# Shaping a minibinder against a DinB family protein

The target is a DinB family protein from Lewinellaceae, and the sequence used here may be one domain of it. The binding site runs along its C-terminal helix and takes in part of a helix near the N-terminus and neighbouring loops. A 66-residue minibinder meets this site with two helices.

Target sequence: MTTEFYQEQYEVLHRPMPMFGSGVEESLEPIDEADFHQPVGHRTIAQLVGHIVAWRRNTALRFRGLPRPKIELNSPEDWPDYSGKTKAEMLAELRETKNEMLRAFEEFDYGKVNEKLHPDYYYTYRHALDGAVQHDIYHLGQINLLAKLISS

Starting binder: SFMFISTRHQIVGGASIILEFQKNNPSEEQKKTIVKAKKELHELGEEAKAKGFPELLELAEELIAL

The two are predicted to dock like this:
């Protein structure tokens, strides 16, 4: 597994030609400004964008070998308040954090891929790399569903 | 393949929204949203089947039935 493998996966998540649904930018581009904040159940697109962006930024620091704060489950860092964000700001942050992840994959030392993240834990950097992609895809599936429900 | 894994995770992500609605005593309006969301998830499964992954339609159908 190399830099190009993970970079390609992130490019596919954003591109307008997804094989099994819309890329995130394609899904969100037709959504009106107010609808980013429209609750569907107890979730909004804005909440999901904030969650994705926060974890991309944190995870990019990990792969770059830089200090990163721990994100506690259900904390404000896990689910930041994006109620004041505009559509333009959220789309820009998704693009910006995509590029941060692309750089992080380039900077990661793949010689460490099978090393544990911490001596006391089972998880390796391989799990972290694969998990970053899986986390984004899972939440993009949620965003894509919300976008379809709003636009119909 | 990445196409299979990506679609599988998107189906599971979409299903989590539906299950969350169902757990929280949905209003009549929310029940209509659930029906529509189930239809959208089923269509994603049908697209996956058409591309050679019939097990993803089975997954979508199983999650919808929960």
């Amino acid at each position: 597994m190399t830099t190009e493998f993970y970079q390609e996966q992130y490019e596919v998540l954003h591109r307008p030609m997804p094989m099994f649904g819309s890329g995130v930018e394609e899904s969100l581009e037709p959504i009106d400004e107010a609808d980013f904040h429209q609750p569907v159940g107890h979730r909004t697109i804005a909440q999901l964008v904030g969650h994705i962006v926060a974890w991309r930024r944190n995870t990019a620091l990990r792969f770059r070998g830089l200090p990163r704060p721990k994100i506690e489950l259900n904390s404000p860092e896990d689910w930041p308040d994006y109620s004041g964000k505009t559509k333009a700001e959220m789309l820009a942050e998704l693009r910006e954090t995509k590029n941060e992840m692309l750089r992080a994959f380039e900077e990661f030392d793949y010689g460490k891929v099978n090393e544990k993240l911490h001596p006391d834990y089972y998880y390796t950097y391989r799990h972290a790399l694969d998990g970053a992609v899986q986390h984004d895809i899972y939440h993009l599936g949620q965003i894509n569903l919300l976008a379809k429900l709003i636009s119909s | 393949s990445f196409m299979f894994i990506s679609t599988r995770h998107q189906i599971v992500g979409g299903a989590s929204i539906i299950l969350e609605f169902q757990k929280n005593n949905p209003s009549e309006e929310q029940k209509k949203t659930i029906v529509k969301a189930k239809k959208e998830l089923h269509e994603l499964g049908e697209e996956a089947k058409a591309k050679g992954f019939p097990e993803l339609l089975e997954l979508a159908e199983e999650l919808i039935a929960l």

All structures and outcomes here are predicted, and none comes from a measurement. Each candidate is made from, and compared with, the best design so far, called the parent. Edits always refer to the binder.

## Along the target's C-terminal helix

Problem: What does A37L do in the binder's second helix?

Solution: The candidate comes out far behind in the prediction and is dropped. Binder Ala37 rests against target Leu145 and Leu149, but with leucine there the model cannot place the binder reliably. Leucine's forked side chain may fit this spot poorly, even though it is hydrophobic like its neighbours.

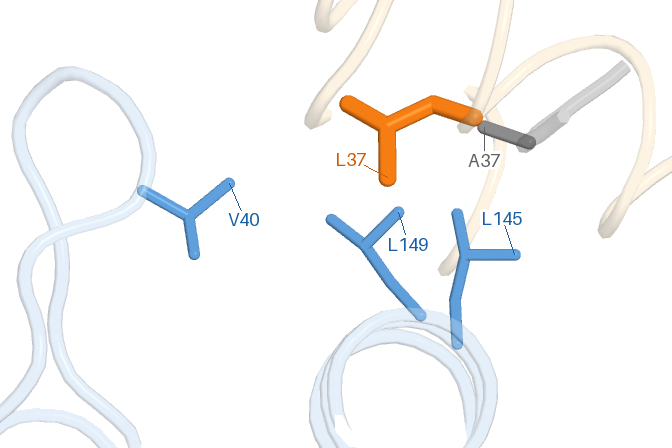
A37L with the old side chain in gray, the new one in orange, and target Val40, Leu145 and Leu149 in blue. In every panel, a dashed line is a polar contact in that particular model; only those that persist from model to model count as bonds in the text.

Problem: How does H9G, in the first helix, compare with the parent?

Solution: It scores above the parent and takes its place. Binder His9 lies against target Gln134 and Ile137, whereas Gly9 only grazes target Ile137 and Tyr138. Binder Ser6 also loses touch with target Ile137. Lost contacts do not explain a gain, though burying the polar histidine may have cost more than it returned.

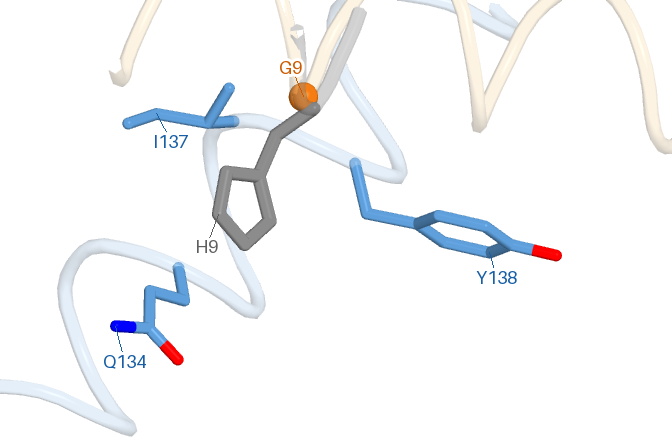
H9G with target Gln134, Ile137 and Tyr138.

Problem: What follows from G13L, one turn further along?

Solution: The edit is predicted to be very harmful, so Gly13 stays. This binder glycine lightly brushes target Tyr138, Gly141 and Gln142, and the leucine version yields no dependable complex. Having no side chain probably lets glycine bring the binder and target helices close together.

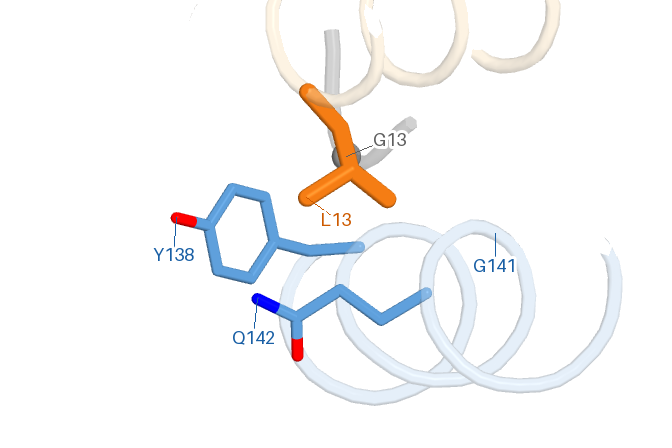
G13L with target Tyr138, Gly141 and Gln142.

## The second helix and the middle of the site

Problem: What is the effect of K51L in the second helix?

Solution: It is predicted to be harmless, with no gain, and the parent stands. Binder Lys51 touches target Met19 and hydrogen-bonds to its backbone. Leucine keeps the touch without the bond, which suggests that the bond contributes little.

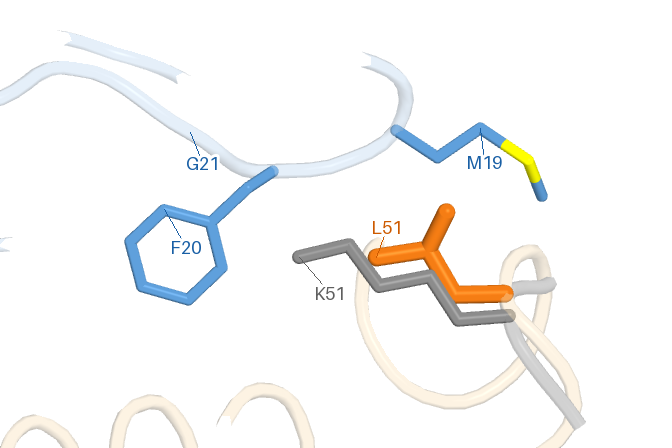
K51L with target Met19, Phe20 and Gly21.

Problem: How does E40D fare in the same helix?

Solution: It scores far below the parent and is set aside. Binder Glu40 lies along target Leu145 and Lys148, while aspartate leaves the binder without a trustworthy placement. The charge is unchanged, so the likely trouble is a shorter side chain that offers less nonpolar surface and holds its carboxylate nearer the target leucine.

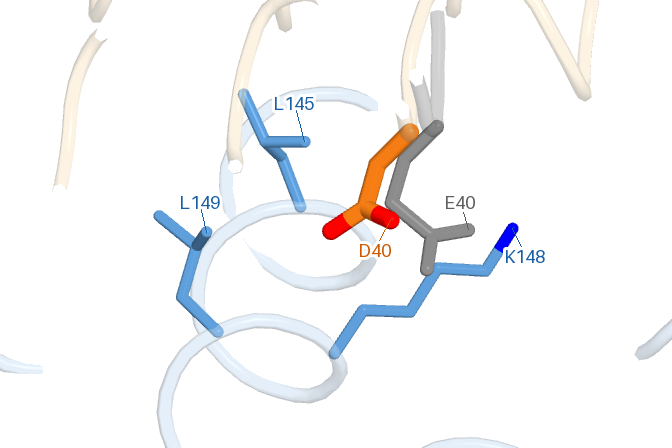
E40D with target Leu145, Lys148 and Leu149.

Problem: What happens with Q10L in the first helix?

Solution: By the model, this candidate is much less likely to bind, and it is dropped. Like Gln10, binder Leu10 contacts target Leu140 and Gly141, but it lacks the hydrogen bond to target Asn144. Binder Ile17 gains a contact with target Leu146. A plausible reading is that leucine gives up the bond without enough new packing in return.

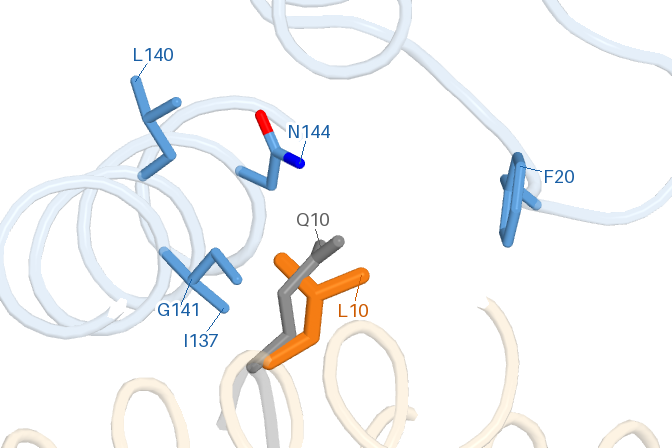
Q10L with target Phe20, Ile137, Leu140, Gly141 and Asn144.

Problem: Where does A37I, in the second helix, leave the design?

Solution: It comes out far behind in the prediction, and Ala37 remains. The binder's fit against target Leu145 and Leu149 gives way to an uncertain arrangement. Isoleucine branches right beside the backbone and may crowd those leucines.

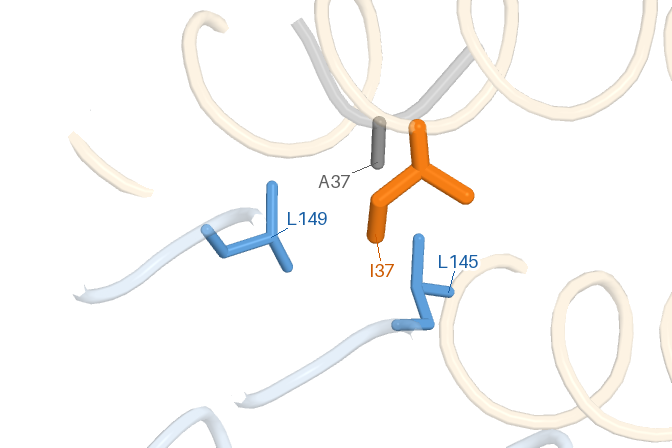
A37I with target Leu145 and Leu149.

## Charged side chains at the rim

Problem: What does the charge reversal K36E do in the second helix?

Solution: It scores below the parent and is not kept. Binder Glu36 retains the lysine's contact with target Leu149 and its hydrogen bond to target Ser152, but no longer nestles against that serine. Since Ser152 ends the modelled chain, repulsion from the terminal carboxylate may also contribute.

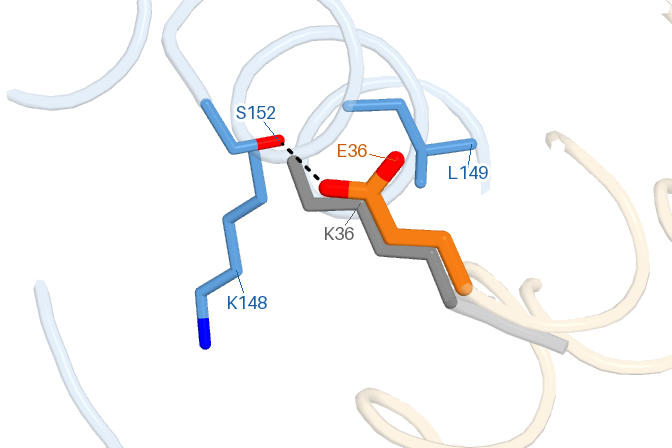
K36E with target Lys148, Leu149 and Ser152.

Problem: How do E20A in the first helix and K36R in the second fare together?

Solution: The pair scores level with the parent, and neither edit is carried forward. Binder Ala20 gives up the glutamate's salt bridge to target Arg43 and touches target His42. Binder Arg36 still contacts target Leu149 and bonds to target Ser152, and it adds a hydrogen bond to that leucine's backbone. A loss and a gain may cancel, or both may be minor.

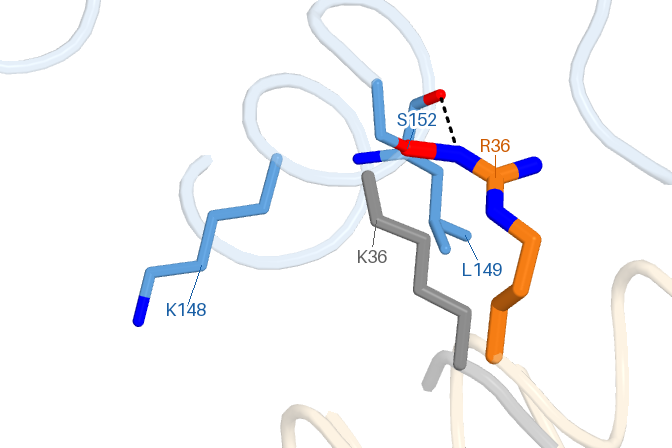
K36R with target Lys148, Leu149 and Ser152.

## The helix-to-helix core

Problem: What comes of G13H in the first helix?

Solution: The candidate is far less likely to bind, by the model, and is discarded. Binder Gly13 sits just within reach of target Tyr138, Gly141 and Gln142, and no convincing complex forms with histidine. A polar ring fares like nonpolar leucine here, pointing to lack of room as the cause.

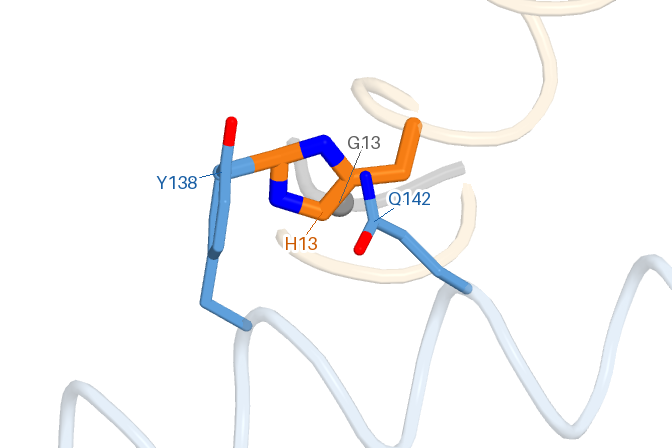
G13H with target Tyr138 and Gln142.

Problem: How does the design respond to I17K, another turn along?

Solution: This edit is predicted to be strongly harmful, so Ile17 stays. The binder isoleucine fits against target Arg43, Gln142 and Leu145, whereas lysine leaves the docking unresolved. It would probably bury a positive charge beside an arginine while giving up hydrophobic packing.

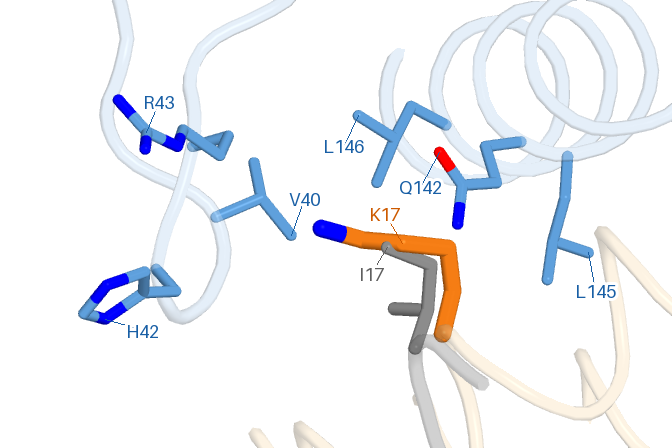
I17K with target Val40, His42, Arg43, Gln142, Leu145 and Leu146.

Problem: What happens when G13H is combined with E40W in the second helix?

Solution: The candidate scores far below the parent and is dropped. The parent sets Gly13 by target Gly141 and Glu40 against target Leu145 and Lys148, but this version has no reliable bound arrangement. G13H does the same alone, so the tryptophan cannot be judged.

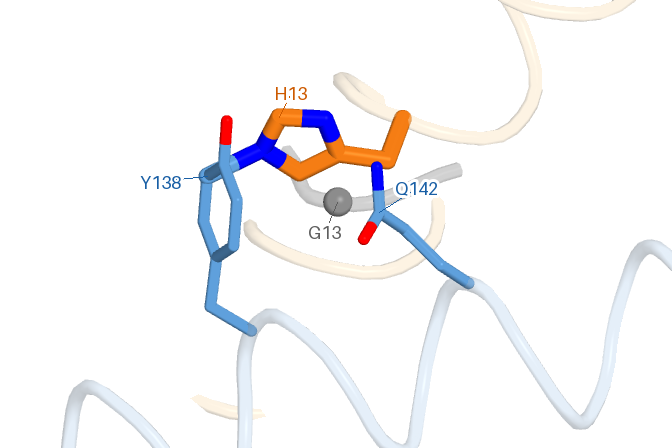
G13H with target Tyr138 and Gln142.

Problem: What do V12M in the first helix and E40I in the second do together?

Solution: They come out ahead in the prediction, and both enter the parent. Binder Met12 leans on target Tyr138, as valine did. Binder Ile40 keeps the contacts with target Leu145 and Lys148 and adds target Leu149, while binder Asn24 gains a hydrogen bond to target His42. Isoleucine plausibly suits this leucine-rich patch better than glutamate, but neither edit is tested alone, so the credit belongs to the pair.

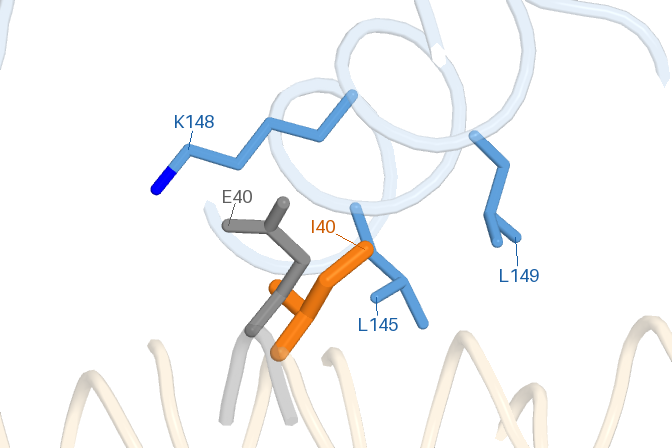
E40I with target Leu145, Lys148 and Leu149.

## The target's Phe20 loop and leucine patch

Problem: How does Q10I perform in the first helix?

Solution: It comes out even in the prediction, and Gln10 is retained. Binder Ile10 loses the hydrogen bond to target Asn144 but reaches target Phe20 and Ile137 as well as Leu140 and Gly141. Binder Ser6 regains target Ile137, and binder Lys51 loses its bond to target Met19. Broader packing may compensate in a way leucine's did not, although the parent has also changed since Q10L.

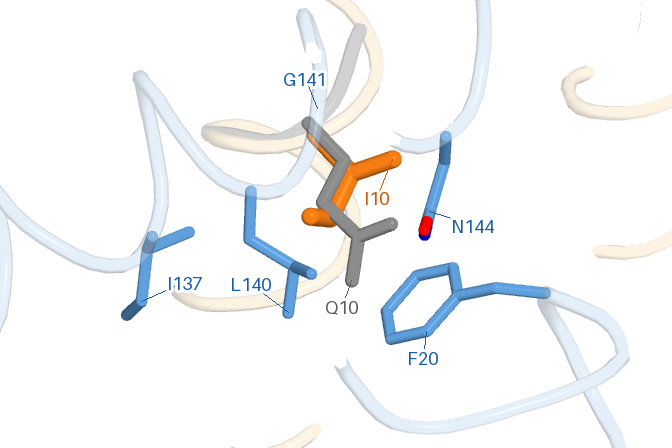
Q10I with target Phe20, Ile137, Leu140, Gly141 and Asn144.

Problem: What does T7Y do near the start of the first helix?

Solution: It is predicted to be helpful and is carried forward. Binder Thr7 has no consistent partner on the target, whereas Tyr7 reaches target Phe20. Contact between the aromatic side chains probably explains the gain, which comes despite the loss of the bond from binder Asn24 to target His42.

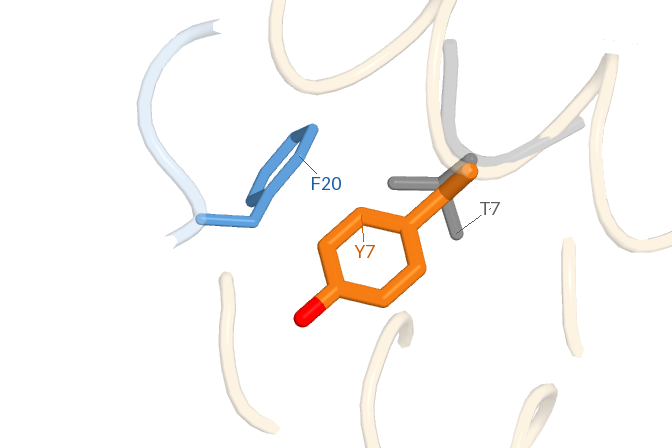
T7Y with target Phe20.

Problem: What is the effect of A37M in the second helix?

Solution: The candidate scores about level with the parent, which stays. Binder Met37 meets target Leu145 and Leu149 as alanine does, and binder Lys36 and Lys51 pick up contacts with target Leu149 and Met19, respectively. Flexible, unbranched methionine may settle where leucine and isoleucine could not. Those were tested before the neighbouring E40I edit, however, so context may matter too.

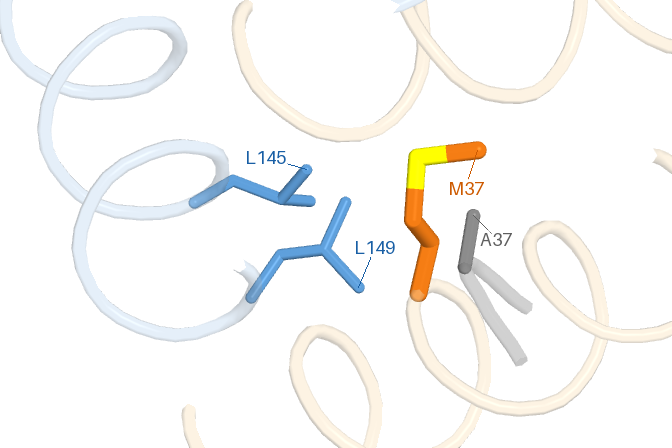
A37M with target Leu145 and Leu149.

Problem: How does S6E, in the first helix, compare?

Solution: It is predicted to be harmless but no improvement, and it is not kept. Binder Ser6 touches target Phe20, while Glu6 only skims target Ile137, and binder Met3 also parts from target Phe20. These contacts seem dispensable, perhaps because binder Tyr7 already covers that ring.

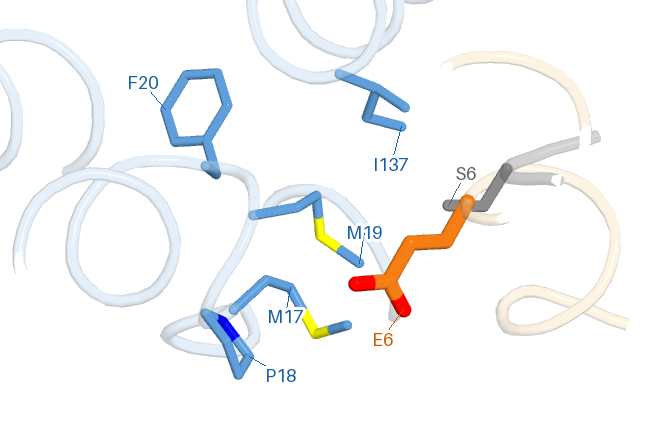
S6E with target Met17, Pro18, Met19, Phe20 and Ile137.

## The whole interface

The best design carries T7Y, H9G, V12M and E40I. It comes out far ahead of the start in the prediction, and its interface is modelled with confidence.

Final binder: SFMFISYRGQIMGGASIILEFQKNNPSEEQKKTIVKAKKILHELGEEAKAKGFPELLELAEELIAL

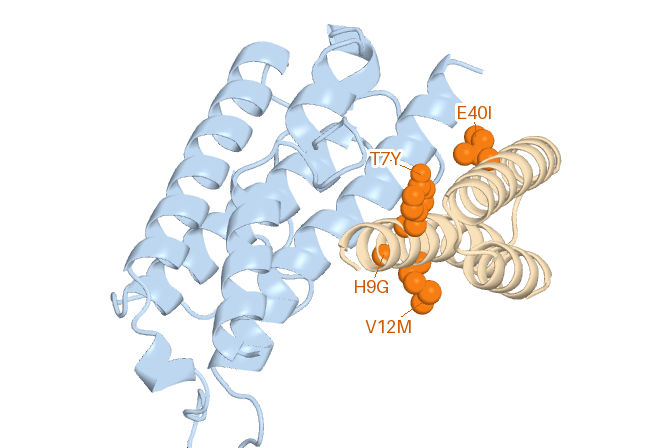
The final complex, with the target in pale blue, the binder in pale orange and side chains that differ from the start as orange spheres.

The predictions favor a close, largely hydrophobic fit along the target's C-terminal helix. In the binder's first helix, that means glycine at 13, glycine over histidine at 9, nonpolar Ile17, and aromatic Tyr7 reaching target Phe20. Position 10 suits glutamine bonded to target Asn144, with isoleucine tolerated. Binder Phe2, Ser16 and Phe21 also make contacts, but their importance is untested.

In the second helix, target Leu145 and Leu149 are best served by alanine or methionine at binder position 37 and by isoleucine at 40, which is favored together with binder Met12. The predictions argue against bulk at binder position 13, lysine at 17, glutamate at 36 and aspartate at 40 and, in the parents tested, against leucine at 10 and branched side chains at 37.